Designing a minibinder for an Enterobacteriaceae DUF5076 protein

The target is a DUF5076 domain-containing protein from Enterobacteriaceae.

Target sequence: MSEAQEEMGPESGASRGEPLPASELADLAANVSGRPSPAVVWNNADRAALAAEALWFFAERTGLANDSEEMVTVIIDFLADLMHLCKQAGITTPQINGLMMLMMAAEMHVEMEEGEIG

Starting binder sequence: MTVDEQFDALADAWFAGAREIKAAYPKGSPERRRRLDALTERDFAKIRPFLRANGLAQFEPLFTWPPR

All structures and changes in binding described here are computed predictions, untested by experiment.

The first candidate replaces W with D at binder position 14 and L with D at 36. Predicted binding is much weaker than for the parent, the best design so far, here the starting sequence. In the parent, W14 in helix 1 lies against target M108, E111 and M112, and L36 in helix 2 meets target M112. The candidate has no reliable bound model, plausibly because carboxylates suit neither methionines nor a nearby glutamate.

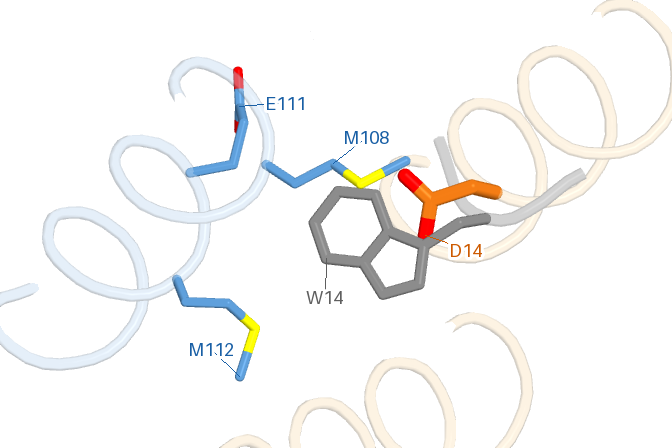
W to D at 14, laid onto the parent's pose, with the old side chain gray, the new one orange and target M108, E111 and M112 blue. Dashes in these pictures mark polar contacts in a single prediction; a bond that most other predictions lack is treated as absent in the text.

With F to L at position 7, R to Q at 33 and L to M at 62, predicted binding is weaker. Binder L7 still touches target M101 and M104, and position 33 remains peripheral. In helix 3, M62 keeps target L102 but loses A105 and a backbone hydrogen bond to H109. This looser fit may contribute, though its effect is not isolated.

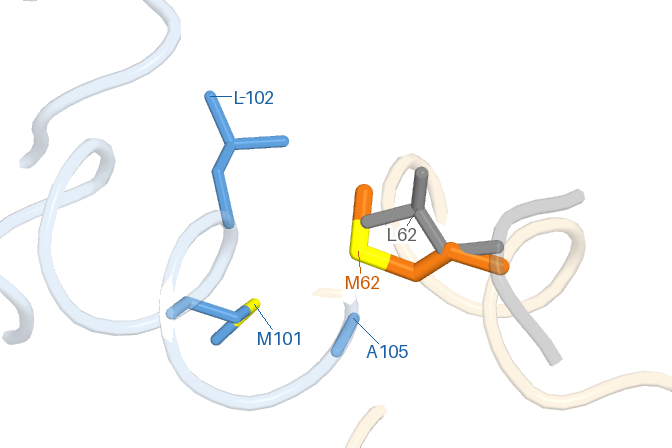
L to M at 62, beside target M101, L102 and A105.

Replacing D with V at position 8 and W with Y at 65 makes predicted binding stronger, and this candidate becomes the parent. Where D8 only grazes target M104, valine rests against both M100 and M104, a sensible pairing of nonpolar side chains. The loop residue Y65 gives up tryptophan's contacts with target H109 and M112 and has no stable partner in this model. Either replacement could supply the gain.

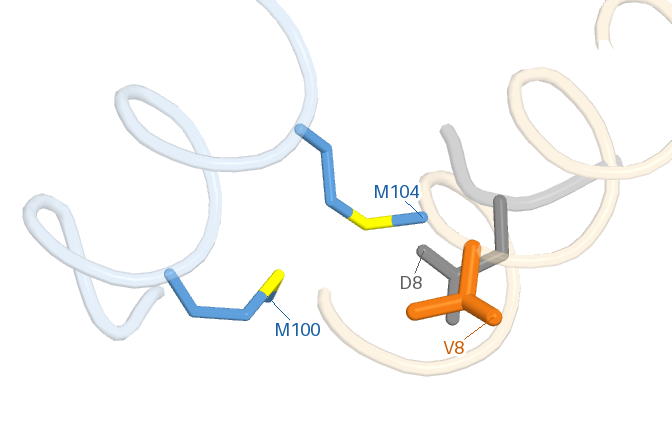
D to V at 8, beside target M100 and M104.

The next candidate combines D to Q at position 4, A to K at 18 and L to P at 62. Its predicted binding is much weaker, and it cannot be placed reliably on the target. The parent's D4 touches target I96, N97 and M100, while its A18 has no regular partner. Proline is a reasonable suspect, since it could distort helix 3 where L62 meets target L102, A105 and H109.

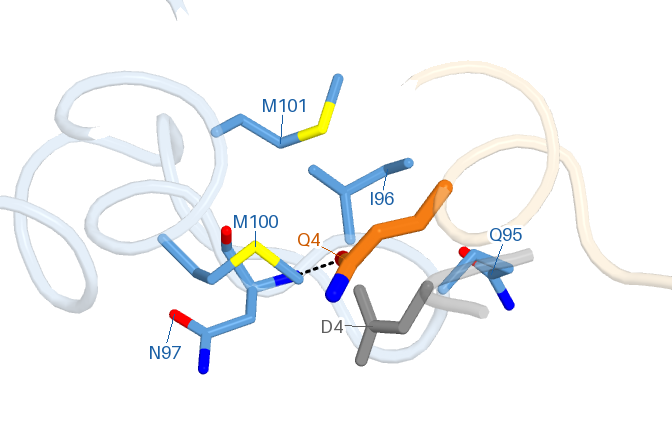
D to Q at 4, near target I96, N97 and M100.

Pairing F to G at position 7 with L to S at 62 gives much weaker predicted binding, again without a dependable bound structure. Glycine removes the ring that covers target M100, M101 and M104, and serine puts a small polar group where leucine meets target L102 and A105. The combined loss of nonpolar surface is a likely cause.

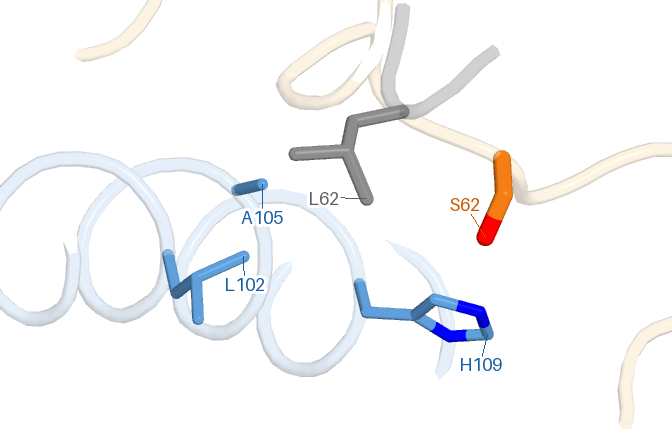
L to S at 62, with target L102, A105 and H109.

After Q to L at position 58 and F to Y at 63, predicted binding is much weaker. Position 58 stays marginal to the interface. Binder Y63 retains target A105 and M108 but trades packing against M101 for a hydrogen bond to its backbone. One bond may not repay the cost of placing a hydroxyl in these nonpolar surroundings.

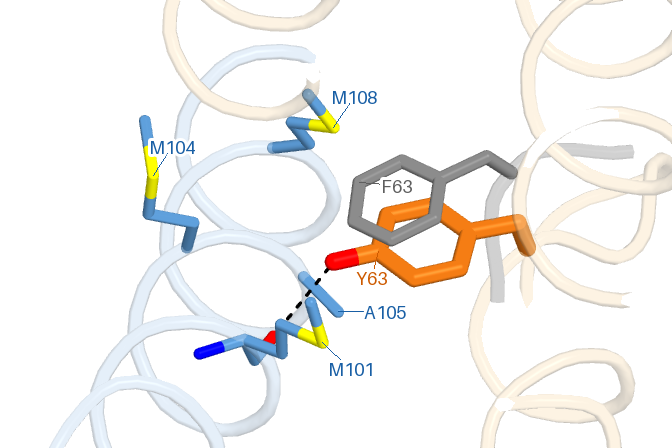
F to Y at 63, among target M101, M104, A105 and M108.

Changing F to Y at position 7 and L to F at 62 leaves predicted binding about the same, so the parent is retained. Y7 keeps target M100, M101 and M104 and adds a hydrogen bond to the M101 backbone, while F62 loses leucine's contacts with target L102 and A105. The effects may cancel, or both may be small.

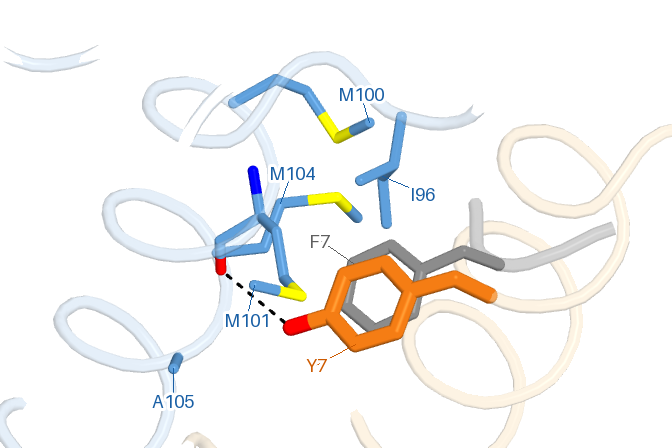
F to Y at 7, facing target M100, M101 and M104.

For W to E at position 14 with L to I at 51, predicted binding is much weaker. The large ring spanning target M108, E111 and M112 gives way to a negative charge close to E111. Lost packing and repulsion probably outweigh the closer contact that binder I51 makes with target M101.

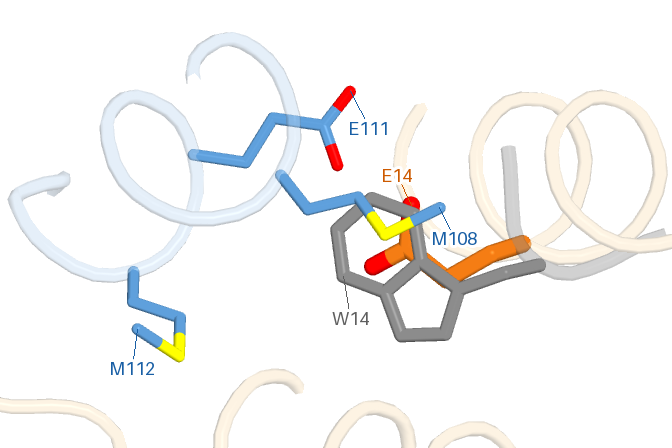
W to E at 14, beside target M108, E111 and M112.

A candidate with F to R at position 15, F to M at 44 and I to F at 47 has stronger predicted binding and becomes the parent. F15 lies against target E107 and M108, whereas R15 forms a salt bridge with E107. In helix 2, M44 keeps target M108 and exchanges M112 for H109, and F47 covers target M104 and M108 where isoleucine hardly reaches. Charge pairing and fuller packing may both help.

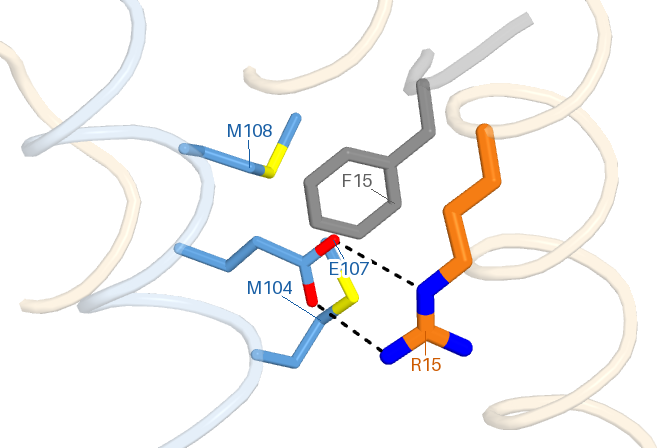
F to R at 15, near target M104, E107 and M108.

With K to H at position 22 and Y to W at 65, predicted binding becomes much weaker. Histidine reduces lysine's salt bridge with target E111 to a hydrogen bond. In the current parent, Y65 lies against target H109, M112 and E113 and hydrogen-bonds to E116, but tryptophan keeps only H109 and M112. Both replacements thus appear to loosen the hold on the target's glutamates.

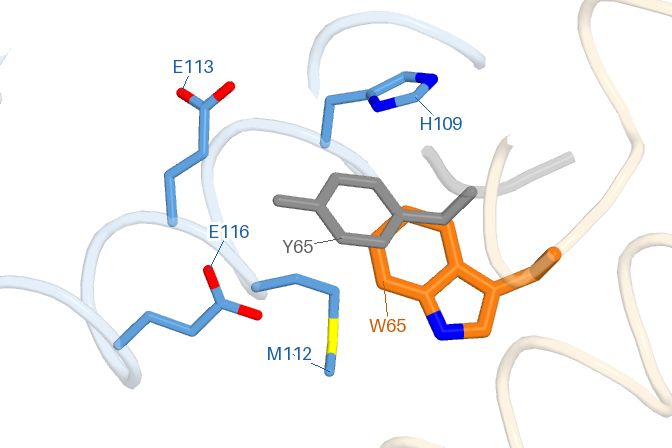
Y to W at 65, with target H109, M112, E113 and E116.

Replacing D with N at position 4 and K with F at 22 yields much weaker predicted binding. N4 gains contact with target M100 and a hydrogen bond to the N97 backbone. F22 touches target E111, M112 and G115 but cannot form lysine's salt bridge. The binder also shifts, and its F7 loses target I96 and M100, so the cost may extend beyond the missing charge.

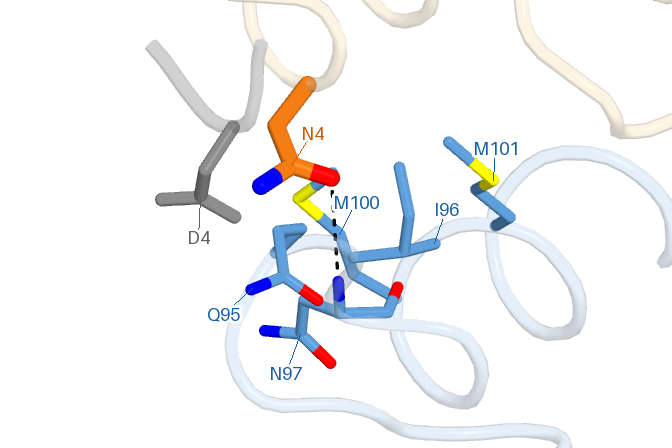
D to N at 4, near target I96, N97 and M100.

When R changes to Y at position 33 and N to T at 54, predicted binding is weaker. The parent's R33 holds target E111 through a salt bridge and a hydrogen bond to its backbone, whereas tyrosine simply rests against target G115 and E116. T54 preserves the backbone bond to target Q95, which points tentatively to position 33.

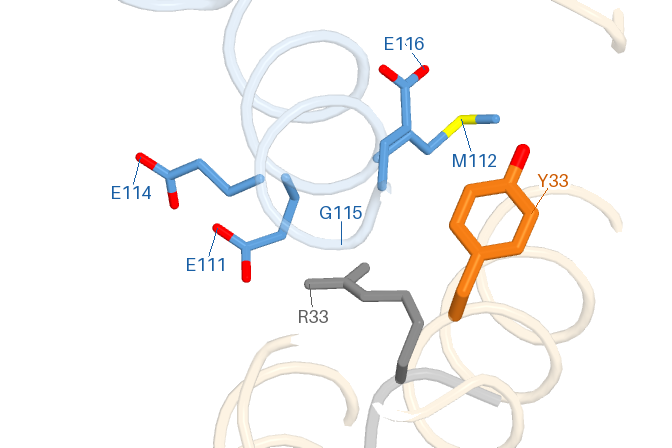
R to Y at 33, beside target E111, G115 and E116.

Combining F to Y at position 7 with Y to W at 65 makes predicted binding much weaker. Y7 keeps its packing and adds hydrogen bonds to the backbone of target M100 and M101. W65 again loses target E113 and E116, and binder R33 lets go of target E111. Since both candidates restoring W65 fare poorly, tyrosine seems preferable there.

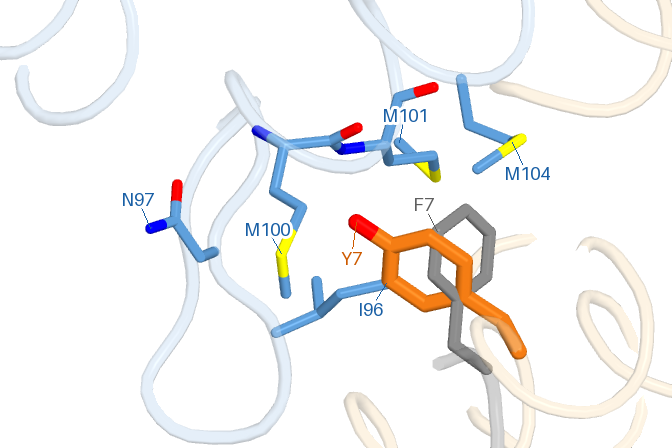
F to Y at 7, among target I96, M100, M101 and M104.

Three replacements in helix 2, D to E at position 37, T to V at 40 and E to R at 41, give weaker predicted binding. All three original residues touch target M112. E37 and V40 still do, but V40 loses target M108 and R41 has no lasting contact. Thinner coverage of these methionines may be responsible, along with loss of the bridge from binder R33 to target E111.

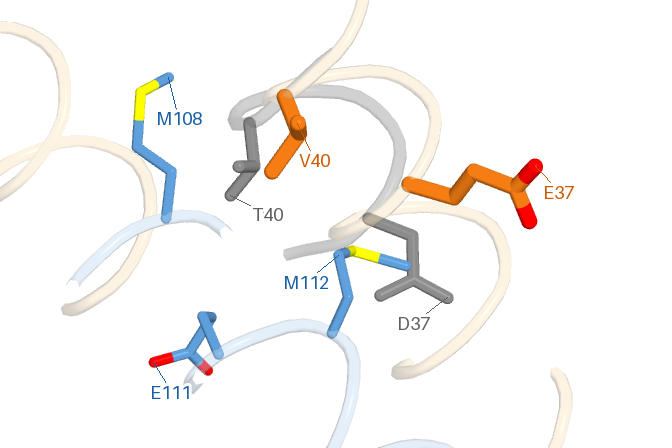
T to V at 40 and D to E at 37, with target M108, E111 and M112.

With D to L at position 37 and L to F at 56, predicted binding is much weaker. L37 keeps target M112, and F56 adds target T93 to the existing contact with I96, so local contacts do not explain the result. Elsewhere, binder V8 loses target M100 and binder R33 loses target E111.

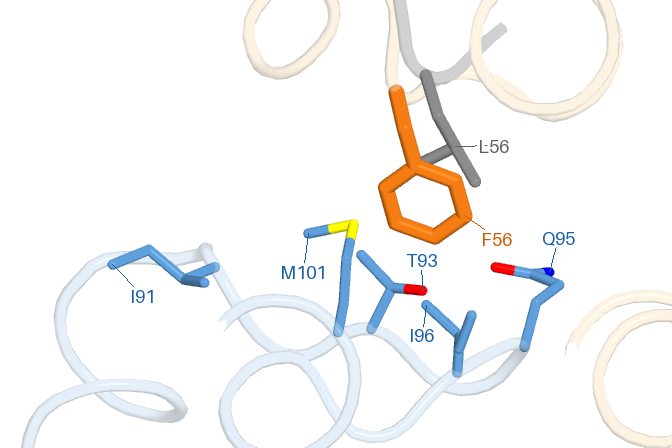
L to F at 56, near target I91, T93 and I96.

Changing D to Q at position 4 and P to R at 66 produces stronger predicted binding, and the candidate becomes the parent. D4 only skims the target, whereas Q4 lies against M100 and hydrogen-bonds to the N97 backbone. Unlike proline, R66 makes a backbone hydrogen bond to target H109, as those from binder L62 and T64 disappear. Binder R68 also gains a backbone bond to target W42 and a salt bridge with E113, despite approaching the positive R47. Removing proline may let the tail settle differently, although Q4 may share the credit.

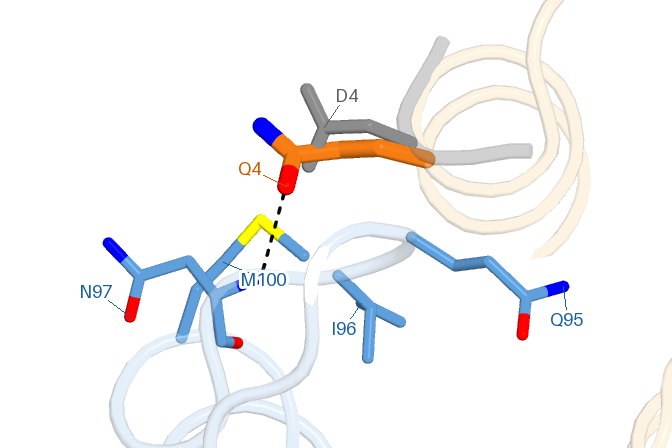
D to Q at 4, beside target Q95, I96, N97 and M100.

For R to M at position 15 with R to Y at 68, predicted binding is weaker. M15 touches target E107, M108 and E111, and Y68 touches target P38 and W42, but the salt bridges to target E107 and E113 are gone and the binder shifts. The new packing apparently fails to compensate.

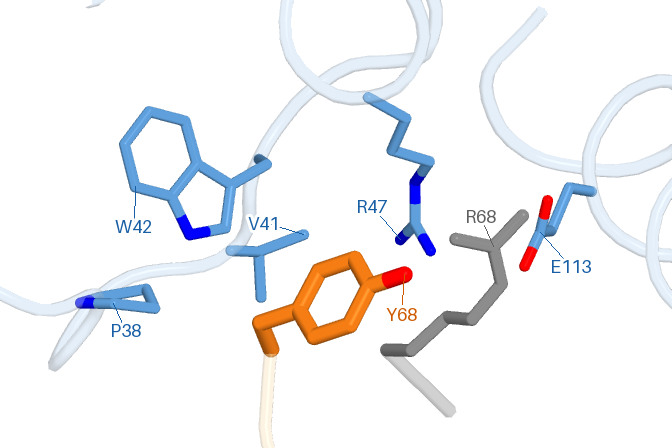
R to Y at 68, with target P38, W42, R47 and E113.

The best design is therefore the parent carrying Q4, V8, R15, M44, F47, Y65 and R66. Its predicted binding is much stronger than that of the starting binder, and its interface is modelled with confidence.

Final binder sequence: MTVQEQFVALADAWRAGAREIKAAYPKGSPERRRRLDALTERDMAKFRPFLRANGLAQFEPLFTYRPR

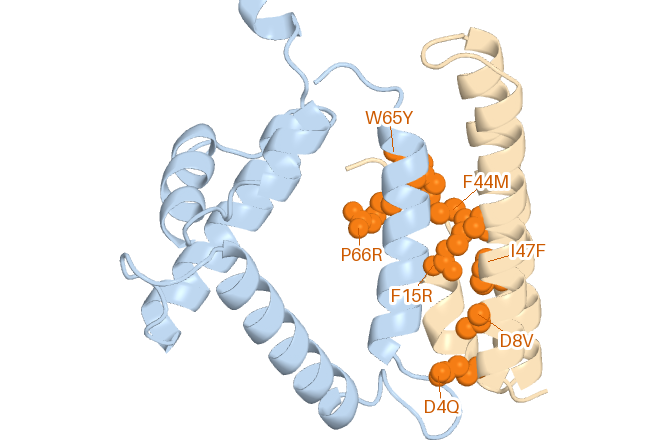
The final complex, with the target pale blue, the binder pale orange and side chains that differ from the start as orange spheres.

The predictions favor a binder that covers the target's methionine-rich helix, from M100 to M112, with nonpolar side chains. Binder F7, W14, F47, F59 and F63 supply aromatic surface, supported by M44 and L62. Around this core, they favor positive residues at binder positions 15, 22 and 68, facing target E107, E111 and E113 respectively. Arginine at 33, tyrosine at 65, and glutamine at 4 together with arginine at 66 also belong to the preferred combination.

The predictions argue against acids at binder position 14, stripping nonpolar bulk from 7 and 62, proline in helix 3, a hydroxyl on the ring at 63, and exchanging salt bridges for packing alone. Because every candidate carries more than one replacement, these preferences for individual positions remain inferences.